# Editing a nanobody against a HEPN domain protein

The target is a HEPN domain-containing protein, and the sequence used here may be just one domain of it. Its binding site is a mostly helical surface bordered by a short loop.

Target sequence: MKAIDDLSEKAQRFLATATKAIEIGDYDSCASRCYYAMFFMAEAALLTKGLTASSHKGVLSLFSQHFVRAGIFPRSMGRLLNDAYDKRVIGDYGIGLMLDPNEVQQLLIDAQAFVQSVSAYLEQWKQNQETNSAN

Starting nanobody (VHH): QLQLQESGPGLVKPSETLSLTCTVSGGSVSSPNYHWGWIRQPPGKGLEWIGHILGLGFTDYNPSLENRVTISVDTSKNQFSLKLSSVTAADTAVYYCARGSFFGPRGDHRGQGTLVTVSS

Modelled complex:
Amino acid sequence: MKAIDDLSEKAQRFLATATKAIEIGDYDSCASRCYYAMFFMAEAALLTKGLTASSHKGVLSLFSQHFVRAGIFPRSMGRLLNDAYDKRVIGDYGIGLMLDPNEVQQLLIDAQAFVQSVSAYLEQWKQNQETNSAN
Amino acid sequence: QLQLQESGPGLVKPSETLSLTCTVSGGSVSSPNYHWGWIRQPPGKGLEWIGHILGLGFTDYNPSLENRVTISVDTSKNQFSLKLSSVTAADTAVYYCARGSFFGPRGDHRGQGTLVTVSS
Repeated sequence: MKAIDDLSEKAQRFLATATKAIEIGDYDSCASRCYYAMFFMAEAALLTKGLTASSHKGVLSLFSQHFVRAGIFPRSMGRLLNDAYDKRVIGDYGIGLMLDPNEVQQLLIDAQAFVQSVSAYLEQWKQNQETNSAN
Repeated sequence: QLQLQESGPGLVKPSETLSLTCTVSGGSVSSPNYHWGWIRQPPGKGLEWIGHILGLGFTDYNPSLENRVTISVDTSKNQFSLKLSSVTAADTAVYYCARGSFFGPRGDHRGQGTLVTVSS
């Protein structure tokens, strides 16, 4: 419970940072922060099933398997997380590729929606845990 | 109380686009708690899931239909819609709009359904 809440709070802070980065035209930083925000929420979701991974690709793989392929989240959320991972590599490591500002602006919108959607899942999961305990 | 109401033409010509709207009352289509979907039942056959949209815009479509399907939300009218392109007689069915949640049964609330016939 505390680890899920800590990851959710961290995701919100990263989205706030991403918003400030895009306002000053730092698209690399914005893309990186958007990915990490979604990554922390994916980790939080995995914890509701008792799952963790030691790598970024491990988290993405488990999230795909246990949430997207399982039908809990739409396939477009899985695609978003993978696409954001690719943009994070460009943004963090400066590999010489320029990110399209329009794509980064859309990524920020989509990352905010991703975090809100997983937050709604986490809230319903918490309510189900309380109901099951009371029964 | 949640109510879902399908609307749209009951007759569509082959090769055209089937277009339906679901009006939601007693809830919000933009809520992140729910997904809004379409299912159909061809005459004499079982229910077929078409797809759904999570309230914040994420979509999932039946792979057999995904090249022809678009589901969208209009938050200002509290509606969501279905467009199915390039229809044939095989697309004749009763179409239902539906709401689902992360832990509830799929399509735990649905409308009364509307018959759409694809015919010349």

The target's loop runs from Gly71 to Pro74, and the site's helical residues lie within Arg75–Leu80 and Gln106–Asn128. Numbering is sequential along each chain, without an antibody scheme. All structures and binding outcomes here come from computation, not measurement. Each candidate makes one edit to the baseline, the best design so far.

## 1. p.Phe103Leu

Phe103, in the binder's CDR3, rests against target Tyr121, Gln124 and Trp125. With leucine, predicted binding seems about level with the baseline, which stays unchanged.

Leucine keeps target Tyr121 and Gln124 and trades Trp125 for Asn128, suggesting that a ring is optional here.

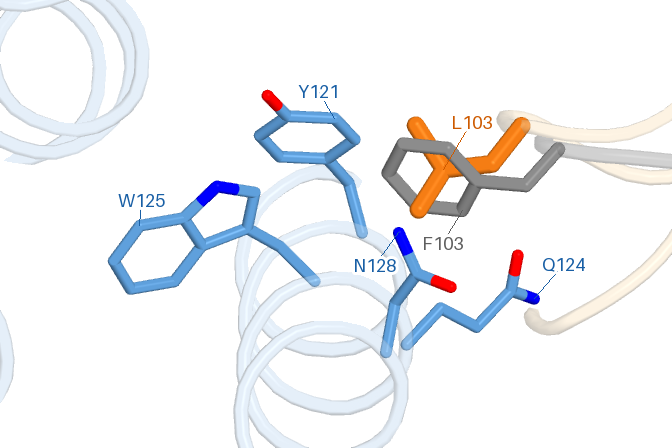
p.Phe103Leu, with the old side chain gray, the new one orange, and target Tyr121, Gln124, Trp125 and Asn128 blue. Here and below, any dashes link polar atoms that lie close in one sampled model; a bond that most other predictions lack is treated as absent in the text.

## 2. p.Leu56Phe

Leu56 in CDR2 touches target Ala113 and Gln116. The edit is predicted to reduce affinity, so leucine stays.

This candidate has no reliably modelled pose, so contacts cannot explain the loss.

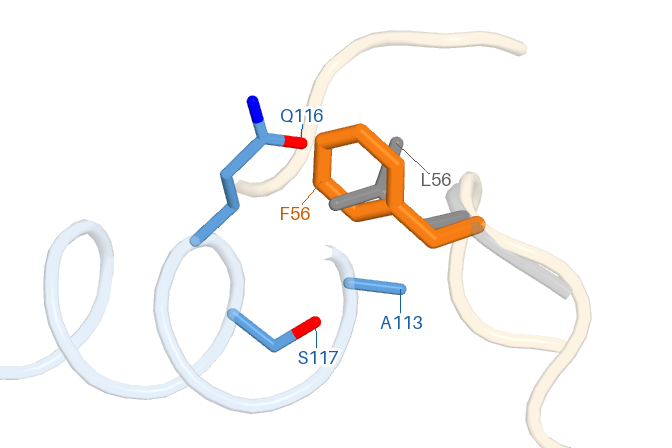
p.Leu56Phe beside target Ala113, Gln116 and Ser117.

## 3. p.Gly57Arg

Gly57 in CDR2 has no consistent contact with the target. Arginine is a predicted improvement and joins the baseline.

It lies against target Ala113 and forms a salt bridge with Asp110, a charge pairing that plausibly drives the gain. Elsewhere, binder His35 gains contact with target Pro74 and a hydrogen bond to the Ile72 backbone, while binder Leu54 reaches target Phe73. Binder Leu56 lets go of target Ala113 and Gln116, and binder Phe58 of target Ser76.

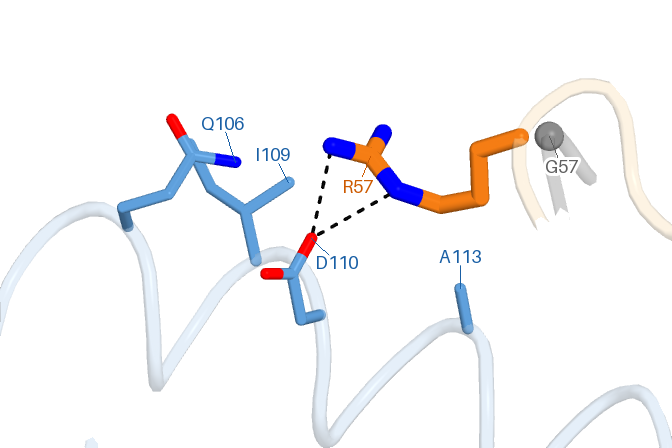
p.Gly57Arg beside target Gln106, Ile109, Asp110 and Ala113.

## 4. p.Thr59Ala

Thr59 in CDR2 hydrogen-bonds through its backbone to both the backbone and side chain of target Ser76. Computed binding is weaker with alanine, so threonine stays.

The backbone-to-backbone bond disappears and binder His35 leaves target Pro74, although binder Phe58 regains target Ser76. Threonine's branched side chain may help hold the main chain in position.

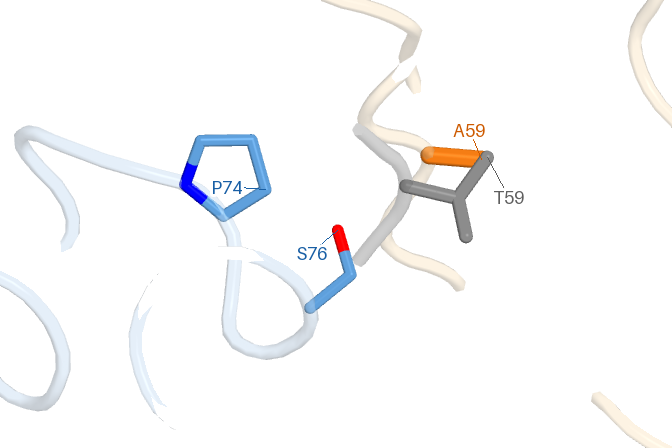
p.Thr59Ala beside target Pro74 and Ser76.

## 5. p.Gly55Asn

Gly55 in CDR2 only grazes target Ser117. The edit is predicted to enhance affinity and is carried forward.

Asparagine hydrogen-bonds to target Gln116, Ser117 and the Ala113 backbone. Its short amide can both donate and accept hydrogen bonds, which likely suits this polar patch and outweighs binder Leu54 losing target Phe73.

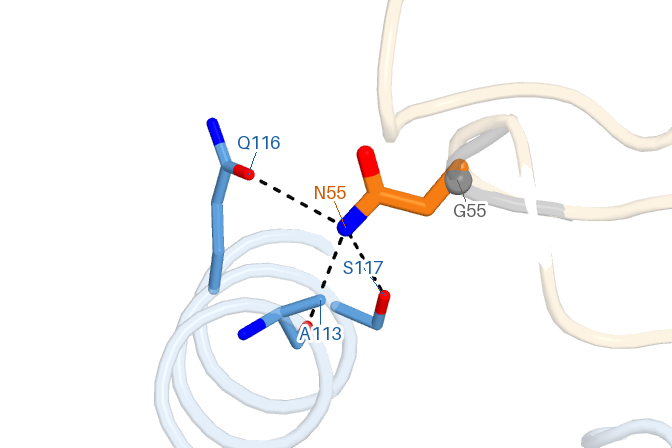
p.Gly55Asn beside target Ala113, Gln116 and Ser117.

## 6. p.Gly104Asn

Gly104 in CDR3 makes no lasting contact with the target. Asparagine is modelled as a probable improvement and enters the baseline.

It finds no steady partner either, but neighbouring binder Pro105 now meets target Gly71. The benefit may be indirect, with the loss of a flexible glycine favoring a useful loop shape.

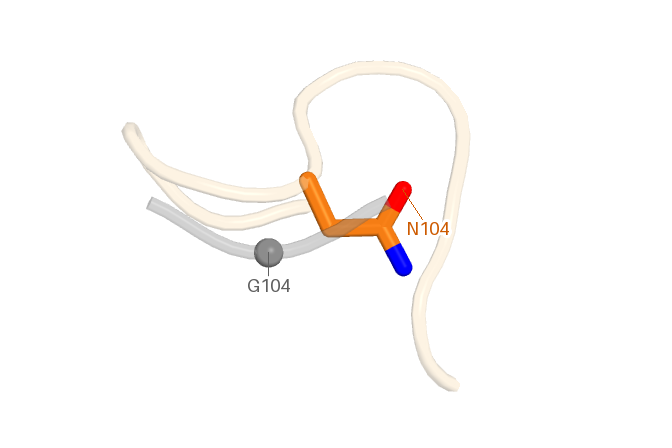
p.Gly104Asn, with no target residue near enough to draw.

## 7. p.Arg57Phe

Binder Arg57 pairs with target Asp110 and leans on Ala113. Predicted binding with phenylalanine falls below the baseline, so arginine stays.

The ring merely brushes target Ser76 and Ala113. Hydrophobic bulk appears to be a poor substitute for the salt bridge.

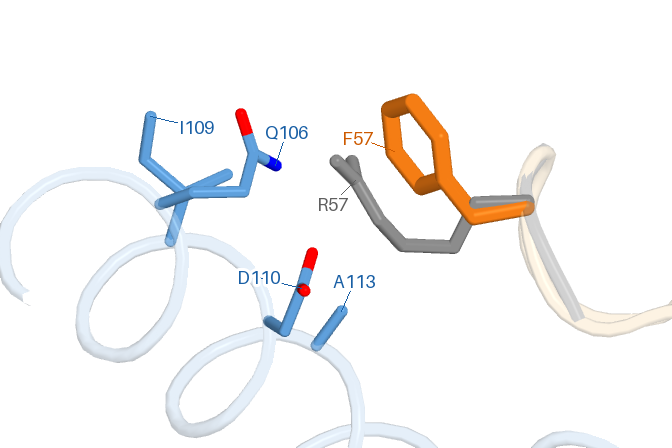
p.Arg57Phe beside target Gln106, Ile109, Asp110 and Ala113.

## 8. p.Phe102Ile

Phe102 in CDR3 nestles among target Ile72, Phe73, Ala120, Tyr121 and Gln124. The edit is predicted to reduce affinity sharply and is dropped.

Isoleucine retains only target Tyr121 and Gln124, and the backbone of binder Asn33 loses its hydrogen bond to that glutamine. Spanning the target's loop and helix seems to take a broad, flat ring.

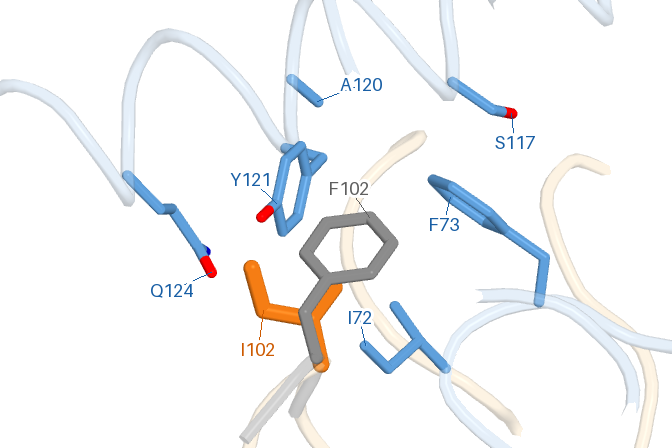
p.Phe102Ile among target Ile72, Phe73, Ala120, Tyr121 and Gln124.

## 9. p.Asn55Arg

Binder Asn55 hydrogen-bonds to target Gln116, Ser117 and the Ala113 backbone. Arginine brings a large predicted impairment, so asparagine stays.

Of those bonds, only the one to Gln116 survives. Binder Pro32 also loses target Gln116, while binder Asn33 gains packing against target Gln124. Arginine is probably too long to reproduce the amide's close-range network.

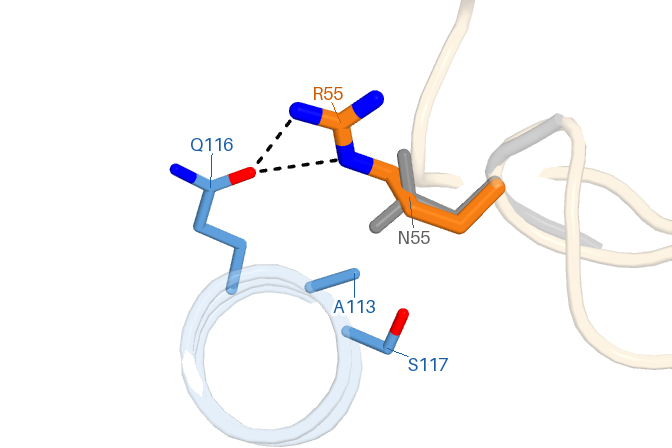
p.Asn55Arg beside target Ala113, Gln116 and Ser117.

## 10. p.Arg57Tyr

This edit replaces the binder arginine that contacts target Asp110 and Ala113 with a ring bearing a hydroxyl. Modelled binding is weaker than for the baseline, which keeps Arg57.

Tyrosine hydrogen-bonds to target Gln106 and Asp110 and rests against the latter. Even so, neutral hydrogen bonds apparently cannot match a positive charge here.

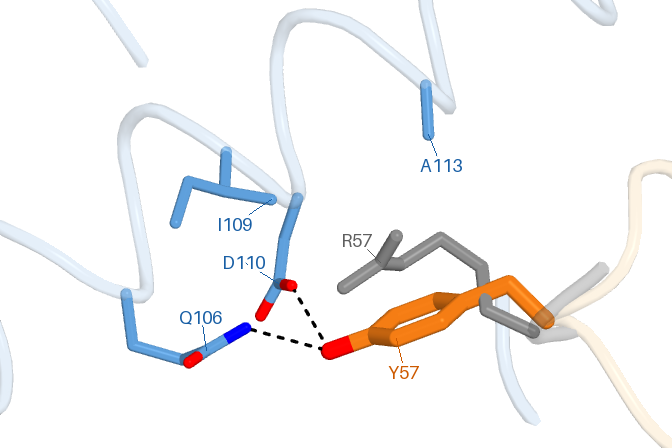
p.Arg57Tyr beside target Gln106, Ile109, Asp110 and Ala113.

## 11. p.Phe58Leu

Phe58 in CDR2 sits in a hydrophobic pocket formed by target Pro74, Met77, Leu80, Ala113 and Phe114. The edit is computed to be strongly affinity-reducing and is set aside.

Leucine reaches only target Met77 and Ala113. It likely underfills the pocket, and a new contact between binder Leu54 and target Ser117 does not compensate.

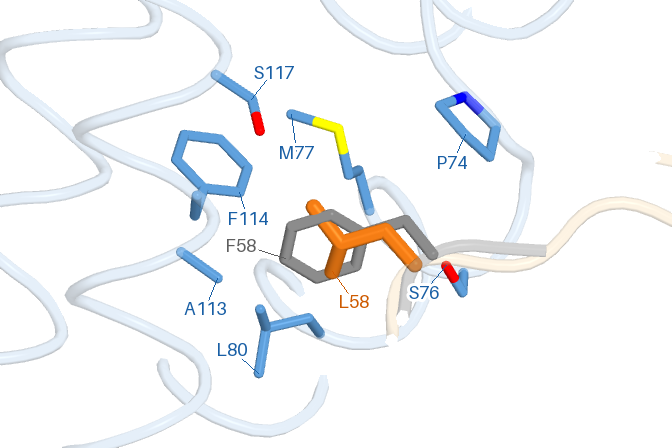
p.Phe58Leu among target Pro74, Met77, Leu80, Ala113 and Phe114.

## 12. p.Leu54Phe

Leu54 in CDR2 touches target Pro74. Phenylalanine is a major predicted setback, so leucine stays.

The ring keeps that contact and adds target Phe73, Met77 and Ser117, but the binder's CDR1 pays for it. Its Pro32 leaves target Gln116, and its Asn33 and His35 lose their hydrogen bonds to target Gln124 and Ile72, respectively. The extra bulk may push CDR1 out of place.

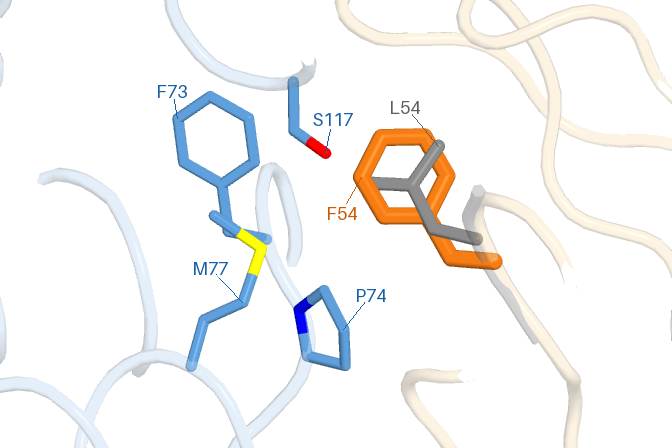
p.Leu54Phe beside target Phe73, Pro74, Met77 and Ser117.

## 13. p.Phe102Tyr

Binder Phe102 spans from target Ile72 and Phe73 to Ala120, Tyr121 and Gln124. Expected binding with tyrosine is roughly level with the baseline, which keeps phenylalanine.

Tyrosine preserves this packing and adds a hydrogen bond to the backbone of target Ser117. That bond may only repay the cost of stripping water from the hydroxyl.

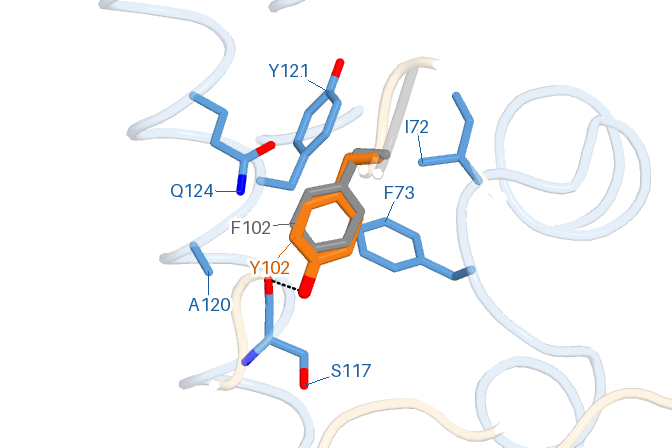
p.Phe102Tyr among target Ile72, Phe73, Ser117, Ala120, Tyr121 and Gln124.

## 14. p.Phe58Ile

Here isoleucine replaces the binder ring lodged among target Pro74, Met77, Leu80, Ala113 and Phe114. The edit is predicted to cut affinity steeply, so Phe58 stays.

The pose is too uncertain to read contacts from. As with leucine, though, the result fits a pocket that prefers an aromatic ring to a smaller aliphatic group.

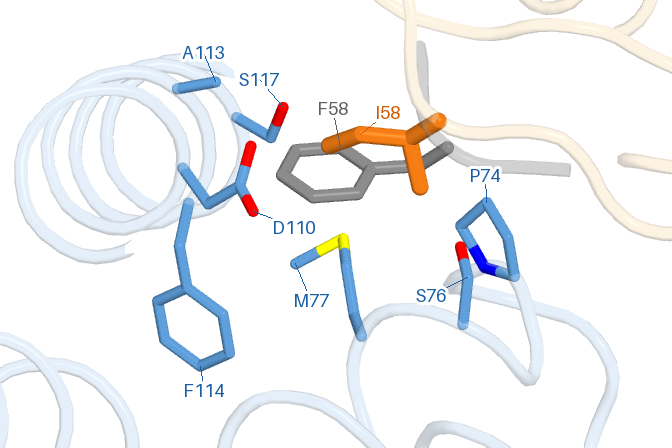
p.Phe58Ile near target Pro74, Met77, Ala113 and Phe114.

## 15. p.Asp60Tyr

Asp60 in CDR2 lies against target Pro74 and Arg75, forming a salt bridge with the arginine and a hydrogen bond to its backbone. Tyrosine is a severe predicted impairment and is not kept.

It touches target Gly71 and Pro74 but abandons Arg75. Binder His35 and Thr59 lose their bonds to the target backbone, and binder Pro32 leaves target Ala120. New contacts from binder Leu54, Phe102 and Phe103 do not make up for this, suggesting that the small acidic side chain anchors its surroundings.

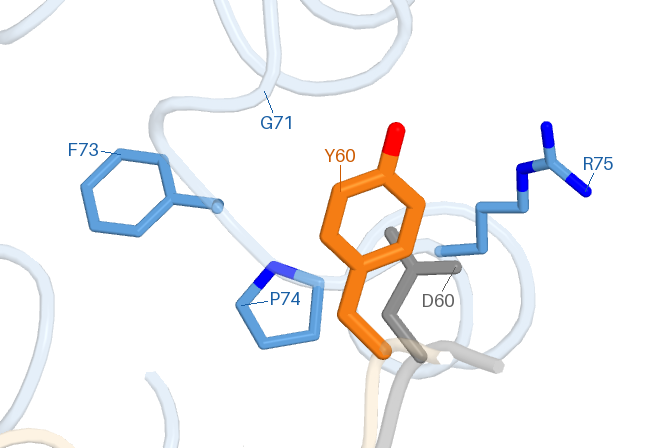
p.Asp60Tyr beside target Gly71, Phe73, Pro74 and Arg75.

## The final design and what the target wants

The best design is candidate 6, which carries p.Gly55Asn, p.Gly57Arg and p.Gly104Asn. Its predicted binding is far better than that of the starting nanobody, and its interface is modelled with confidence.

Final sequence: QLQLQESGPGLVKPSETLSLTCTVSGGSVSSPNYHWGWIRQPPGKGLEWIGHILNLRFTDYNPSLENRVTISVDTSKNQFSLKLSSVTAADTAVYYCARGSFFNPRGDHRGQGTLVTVSS

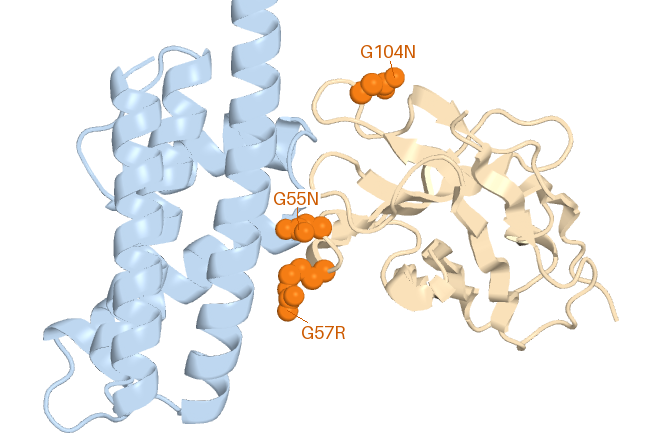
The final complex, with the target pale blue, the binder pale orange and the side chains that differ from the start as orange spheres.

The predictions favor aromatic anchors at binder positions 58 and 102. Phe58 fills the pocket around target Met77, Leu80 and Phe114, while phenylalanine or tyrosine at 102 bridges the target's loop and helix.

Around these anchors, they favor matched polar groups: binder Arg57 opposite target Asp110, binder Asp60 opposite target Arg75 (which also pairs with framework Glu66), and a compact Asn55 against target Gln116 and Ser117. Threonine at binder position 59 and asparagine at 104 seem to help through backbone shape, and 103 accepts either phenylalanine or leucine.

They disfavor smaller aliphatic side chains at the anchors, arginine at 55, and aromatic replacements for the charges at 57 and 60 or the leucines at 54 and 56. Extra contacts at one position are a poor bargain when they cost the binder its hold elsewhere.